# Fitting an antibody to a helix and strand of an eL8-family protein

This site asks a binder to solve several chemical problems at once. A helix, a strand and their neighbouring loops present greasy side chains, charges and polar backbone groups close together, and any polar group that loses its water needs a new partner.

The target is the ribosomal protein eL8/eL30/eS12/Gadd45 domain-containing protein of the Mycoplasma mycoides group, and the binder is an antibody Fv. All structures and binding outcomes here are predictions, with no measurements behind them.

Target sequence: MQKDKLLKAIGMAYTSNNLITGFRLLEEIKLKKVKFVILSSDMGLAQQKKYINKCLSRNIECVFNVLTKQELSKACGKDILVAIGLKDDNFIKLIKSNL

Starting binder: VH: EVQLVESGGGLVQPGGSLRLSCAASGFKIFVLVMNWVRQAPGKGLEWVGEITLYDGKYTTHYAESVKGRFTISRDDSKNSLYLQMNSLKTEDTAVYYCARYRYNVIINYDPAYRKYPWGQGTTVTVSS VL: DIVMTQTPLSLSVTPGQPASISCKSSQSLLNSRGKNLLNWVLQKPGQSPQRLIYEASNRDSGVPDRFSGSGSGTDFTLKISRVEAEDVGVYYCMQTLGLITFGQGTKLEIK

H: and L: mark the binder's heavy and light chains, each numbered sequentially, and target residues have no prefix. Each step is made on the best design so far and compared with it.

## The heavy chain's first and third loops

Problem 1. Does H:Y113→I, in CDR-H3, leave the target bound more firmly than the starting design does?

Solution. No, less firmly, by prediction. An aromatic ring and its hydroxyl give way to a smaller, branched hydrocarbon. Neither design can be placed reliably on the target, so contacts cannot explain the loss.

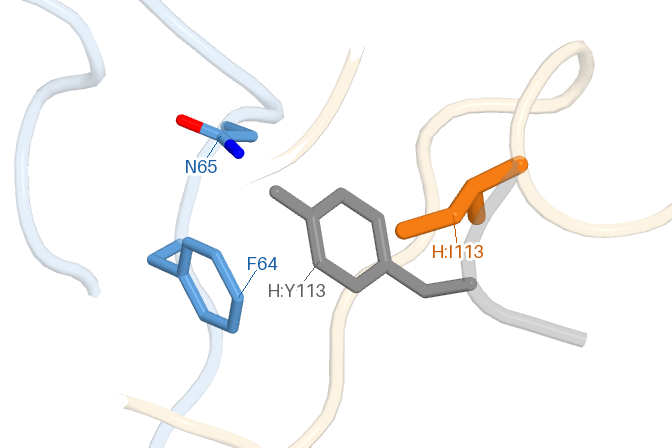
H:Y113→I beside target F64 and N65, with the old side chain gray, the new one orange and target residues blue. Dashes in these pictures mark polar contacts in a single prediction; the description keeps to bonds found in a majority of the models.

Problem 2. Does H:Y103→G, also in CDR-H3, weaken the interaction?

Solution. Yes, the predicted interaction weakens. Glycine removes the side chain and frees the backbone, which may loosen the loop, but the binding geometry remains uncertain.

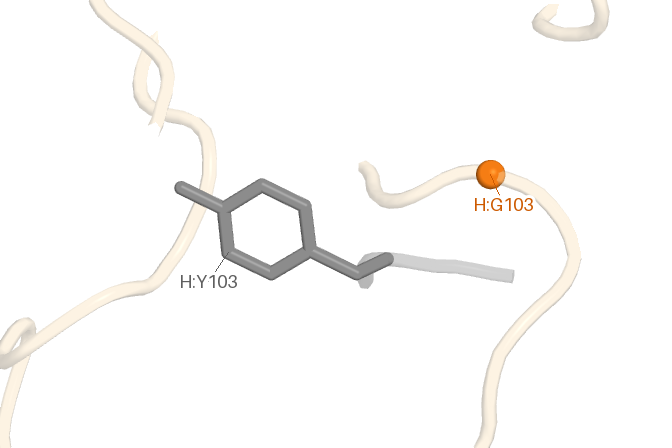
H:Y103→G, with the old binder laid onto the new pose and no target residue close enough to draw.

Problem 3. Suppose H:V31→T in CDR-H1 is combined with H:V105→R and H:D110→Y in CDR-H3. What happens to binding?

Solution. It is expected to weaken. The set adds a hydroxyl to CDR-H1 and makes CDR-H3 bulkier and more positive. With simultaneous changes and no dependable pose, no single mutation can be blamed.

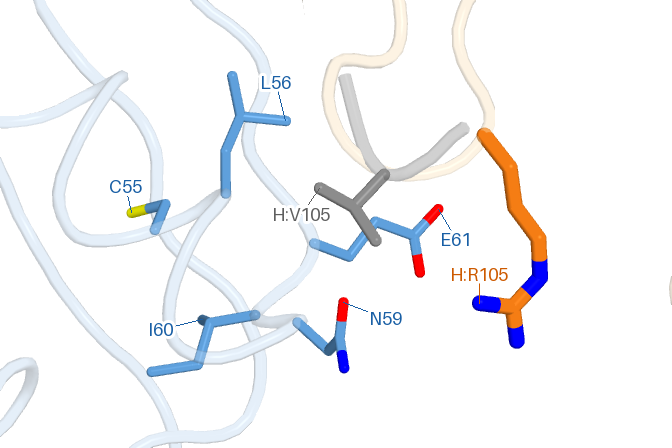
H:V105→R with target C55, L56, N59, I60 and E61.

Problem 4. Do H:V105→N, H:N108→P and H:Y109→P together strengthen or weaken the complex?

Solution. They weaken it in the model, and the starting design stands. Adjacent prolines restrict CDR-H3 and remove backbone hydrogen-bond donors, while asparagine makes a greasy position polar. Any of these could matter, and the pose is still unresolved.

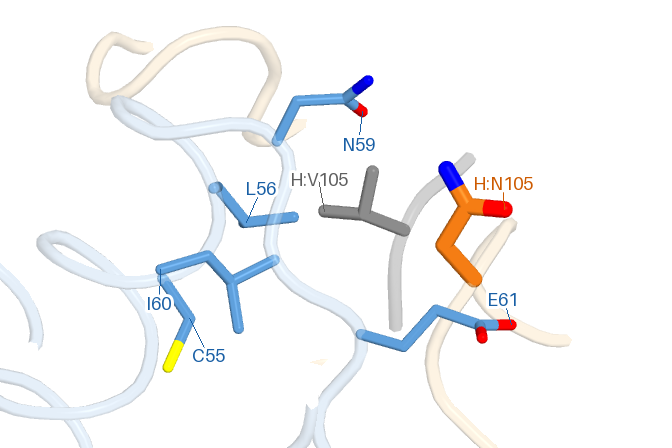
H:V105→N with target C55, L56, N59, I60 and E61.

Problem 5. Is there any binding benefit from H:V31→P, H:N104→S and H:Y109→P together?

Solution. Yes, a predicted benefit, and all three are carried forward. The binder now takes a well-defined position. H:P31 rests against I52 on the target helix, H:S104 just grazes L56, and H:P109 lies against V63 and V66. Proline rings suit such nonpolar neighbours and may steady the loops, but this step cannot divide the credit.

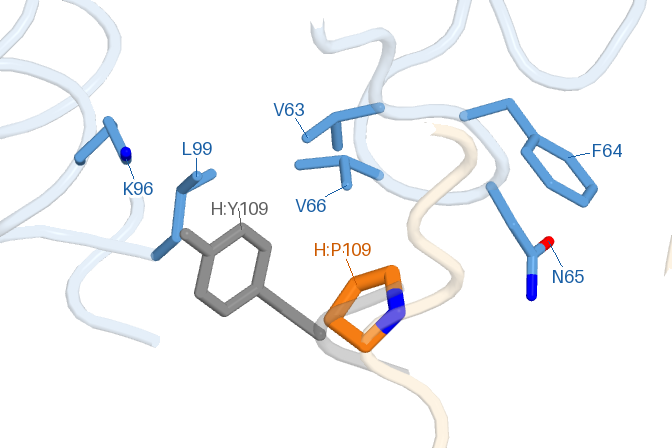
H:Y109→P with target V63, F64, N65, V66, K96 and L99.

## The helix's polar face

Problem 6. What is the call on H:D55→Y, in CDR-H2: keep, cut or indifferent?

Solution. Cut, since predicted binding worsens. The aspartate forms a salt bridge with target K54, whereas the tyrosine variant has no reliable pose. A neutral ring cannot supply that charge pairing, which plausibly explains the loss.

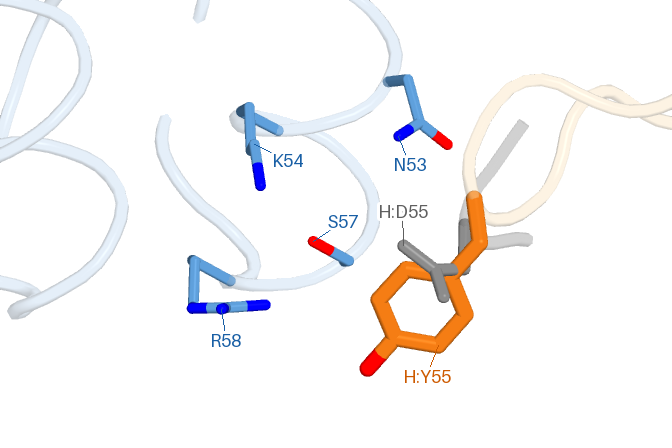
H:D55→Y with target N53, K54, S57 and R58.

## The strand edge and the patch beside it

Problem 7. Does H:I107→K, in CDR-H3, hold the target more firmly than the best design so far?

Solution. Yes, more firmly in the model, and the lysine is kept. Both residues touch V63 and make backbone hydrogen bonds with the backbone of C62 and F64, as neighbouring strands do in a sheet. Isoleucine's packing against E61 disappears, as does that of L:R33. These contacts do not explain the gain. A positive side chain may suit the neighbourhood of acidic E61, although the lysine makes no salt bridge.

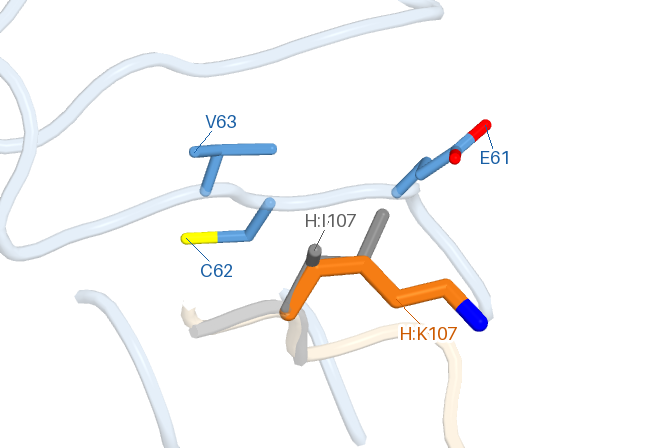
H:I107→K with target E61, C62 and V63.

Problem 8. Does H:K107→V weaken the interaction?

Solution. Yes, the computed interaction is far weaker. Valine keeps the backbone bonds and the V63 contact, while H:Y54, over in CDR-H2, loses its packing against S57. Valine usually suits strands, yet both it and isoleucine trail lysine here. Length or charge may matter, though the local contacts do not account for so large a drop.

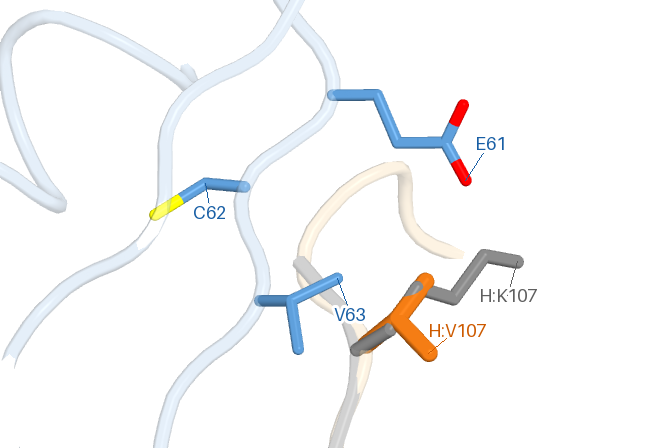
H:K107→V with target E61, C62 and V63.

Problem 9. Suppose H:I106→Y is introduced next door. What happens to binding?

Solution. It is predicted to weaken sharply. Isoleucine nestles among I52, L56, C62 and F64, a hydrophobic patch where helix meets strand. With tyrosine, the binder no longer settles convincingly. The long, rigid ring and its polar tip probably fit this space poorly.

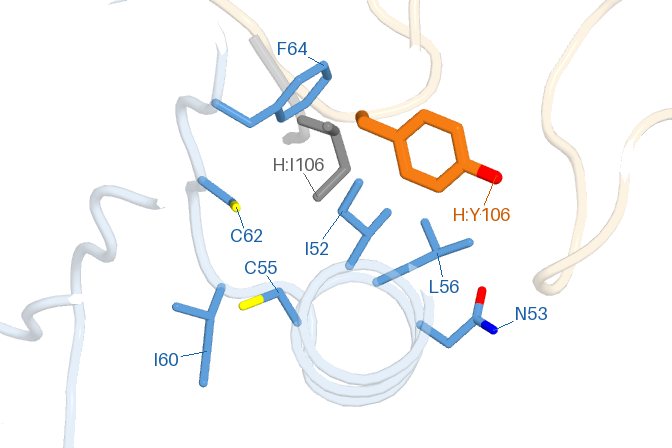
H:I106→Y with target I52, C55, L56, C62 and F64 among the residues drawn.

Problem 10. Does H:V105→A strengthen or weaken the complex?

Solution. It greatly weakens the modelled complex. This CDR-H3 valine leans on N59 and I60 while its backbone hydrogen-bonds to that of C62. Alanine could in principle make the same bond, yet the pose becomes uncertain. Valine's branched side chain likely supplies packing and encourages the extended backbone that pairing requires.

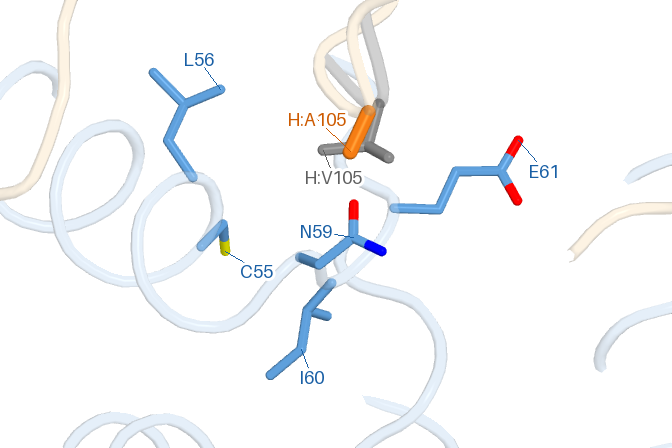
H:V105→A with target C55, L56, N59, I60 and E61.

## The flanks of the interface

Problem 11. Is there any binding benefit from H:G56→R, in CDR-H2?

Solution. None, as it is a predicted liability. Glycine only brushes N53. Arginine packs against it but brings a positive charge close to target K54. The packing of H:Y54 on S57 and the salt bridge from L:R33 to E61 are also lost. Repulsion and these disturbances probably outweigh the added contact.

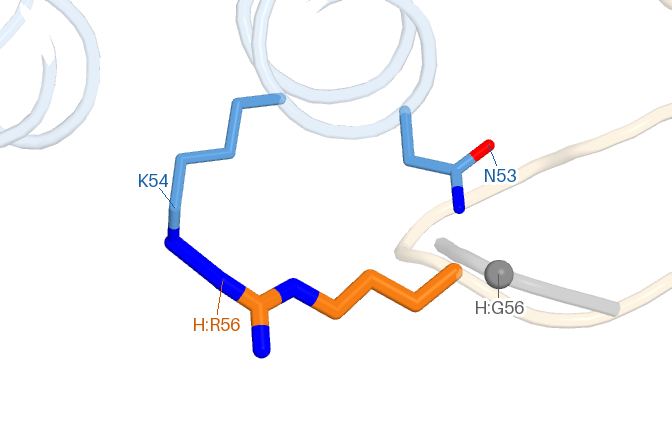
H:G56→R with target N53 and K54.

Problem 12. Keep, cut or indifferent: what is the call on H:P109→Y, in CDR-H3?

Solution. Keep, since predicted binding improves greatly. Tyrosine retains the contacts with V63 and V66, reaches L99, and adds a backbone hydrogen bond with F64. Proline has no backbone NH, so replacing it plausibly lets the strand pairing extend. Nearby, H:N108 gains a hydrogen bond to N65 and H:D110 settles against the same residue, although H:K107 loses its packing on V63.

This mutation restores the starting residue. That suggests the gain in step 5 comes from H:P31, H:S104 or both, despite the proline at H:109.

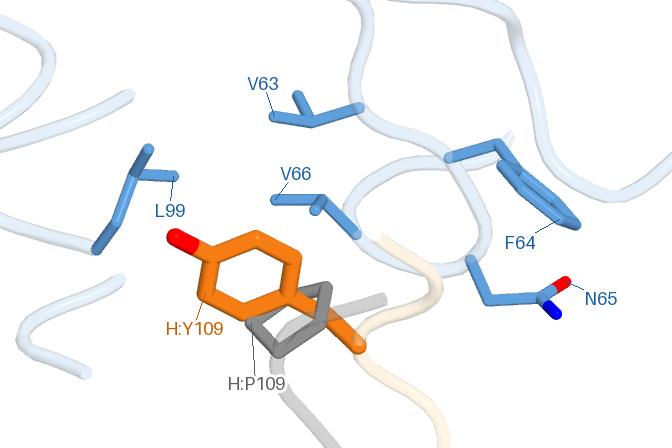
H:P109→Y with target V63, F64, N65, V66 and L99.

Problem 13. Does H:L53→I, in CDR-H2, leave the target more firmly bound?

Solution. No, it is predicted to be less firmly bound. Leucine skims L56, and isoleucine skims both L56 and N53, but H:I106 loses contact with C55. Moving the branch closer to the backbone may nudge the central packing, a cost that a glancing contact would not repay.

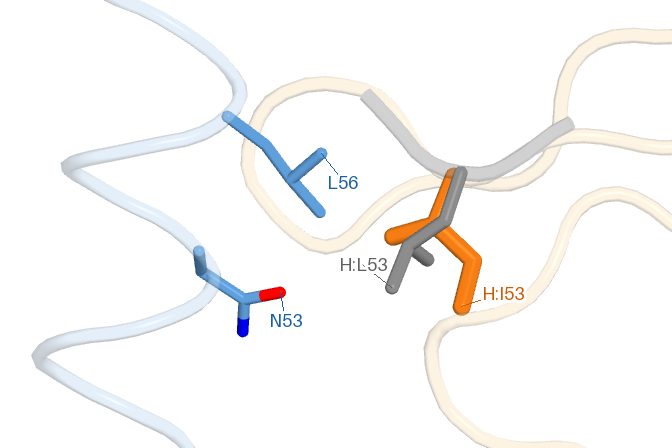
H:L53→I with target N53 and L56.

## Where helix meets strand

Problem 14. Does H:I106→A weaken the interaction?

Solution. Yes, the prediction is far weaker. Isoleucine touches I52, C55, L56, C62 and F64, whereas alanine reaches only L56. The binder shifts: H:P31 picks up F64, but H:Y54 loses its hydrogen bond and packing with S57, and H:D55 loses its salt bridge with K54. Read alongside the tyrosine variant, this suggests a space that fits a medium-sized aliphatic side chain, which in turn helps position the other loops.

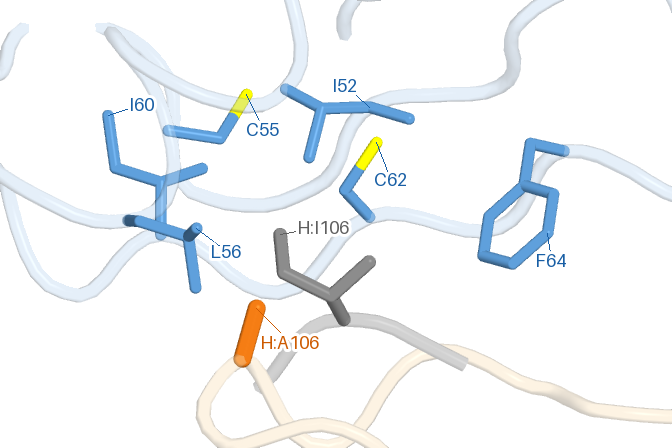
H:I106→A with target I52, C55, L56, I60, C62 and F64.

Problem 15. Does H:K107→N strengthen or weaken the complex?

Solution. It weakens the predicted complex severely. Lysine's contacts are now just its backbone bonds with C62 and F64, yet asparagine leaves no trustworthy pose. Asparagine is short, neutral and less inclined to form strands. Since isoleucine and valine also trail lysine, a long, positive side chain appears to be preferred, though no direct contact shows why.

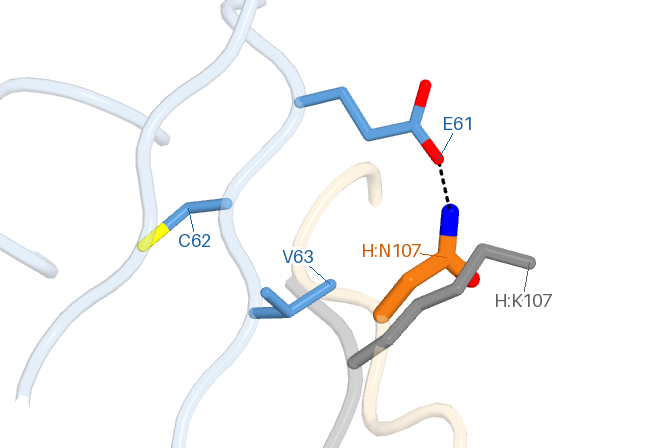
H:K107→N with target E61, C62 and V63.

## The whole interface

The best design overall is the one from step 12. It differs from the start by H:V31→P, H:N104→S and H:I107→K, is predicted to bind far better, and has a confidently modelled interface.

Final binder: VH: EVQLVESGGGLVQPGGSLRLSCAASGFKIFPLVMNWVRQAPGKGLEWVGEITLYDGKYTTHYAESVKGRFTISRDDSKNSLYLQMNSLKTEDTAVYYCARYRYSVIKNYDPAYRKYPWGQGTTVTVSS VL: DIVMTQTPLSLSVTPGQPASISCKSSQSLLNSRGKNLLNWVLQKPGQSPQRLIYEASNRDSGVPDRFSGSGSGTDFTLKISRVEAEDVGVYYCMQTLGLITFGQGTKLEIK

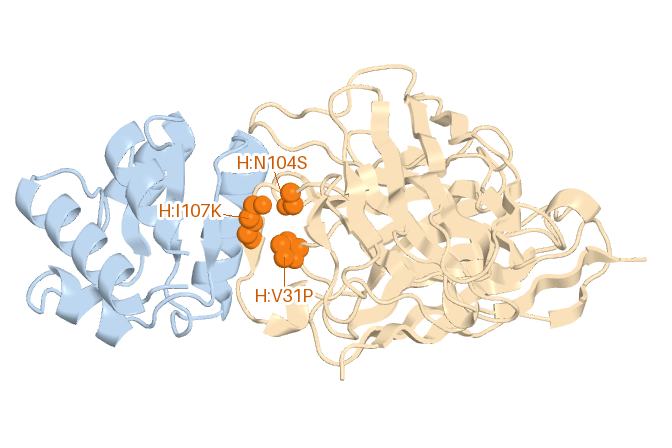
The final complex, with the target pale blue, the binder pale orange and side chains that differ from the start as orange spheres.

The predictions favor a CDR-H3 that runs along the target strand, with H:V105, H:K107 and H:Y109 bonding backbone to backbone with C62 and F64. Its preferred side chains are a branched hydrophobe at H:105, isoleucine at H:106 to fill the patch between helix and strand, lysine at H:107, and tyrosine at H:109 to cover V63, V66 and L99. H:N108 adds a hydrogen bond to N65.

Around this core, the favored design covers I52 with nonpolar H:F30 and H:P31, and hydrogen-bonds to the backbone of S57 through H:Y54. It also meets charges with their opposites, pairing H:D55 with K54 and L:R33 with E61.

The predictions argue against shrinking H:V105 or H:I106, putting tyrosine at H:106, using short neutral residues at H:107, or placing proline at H:109. Near K54, they disfavor removing the acid or adding a positive charge, and even the small change from leucine to isoleucine at H:53 carries a predicted cost.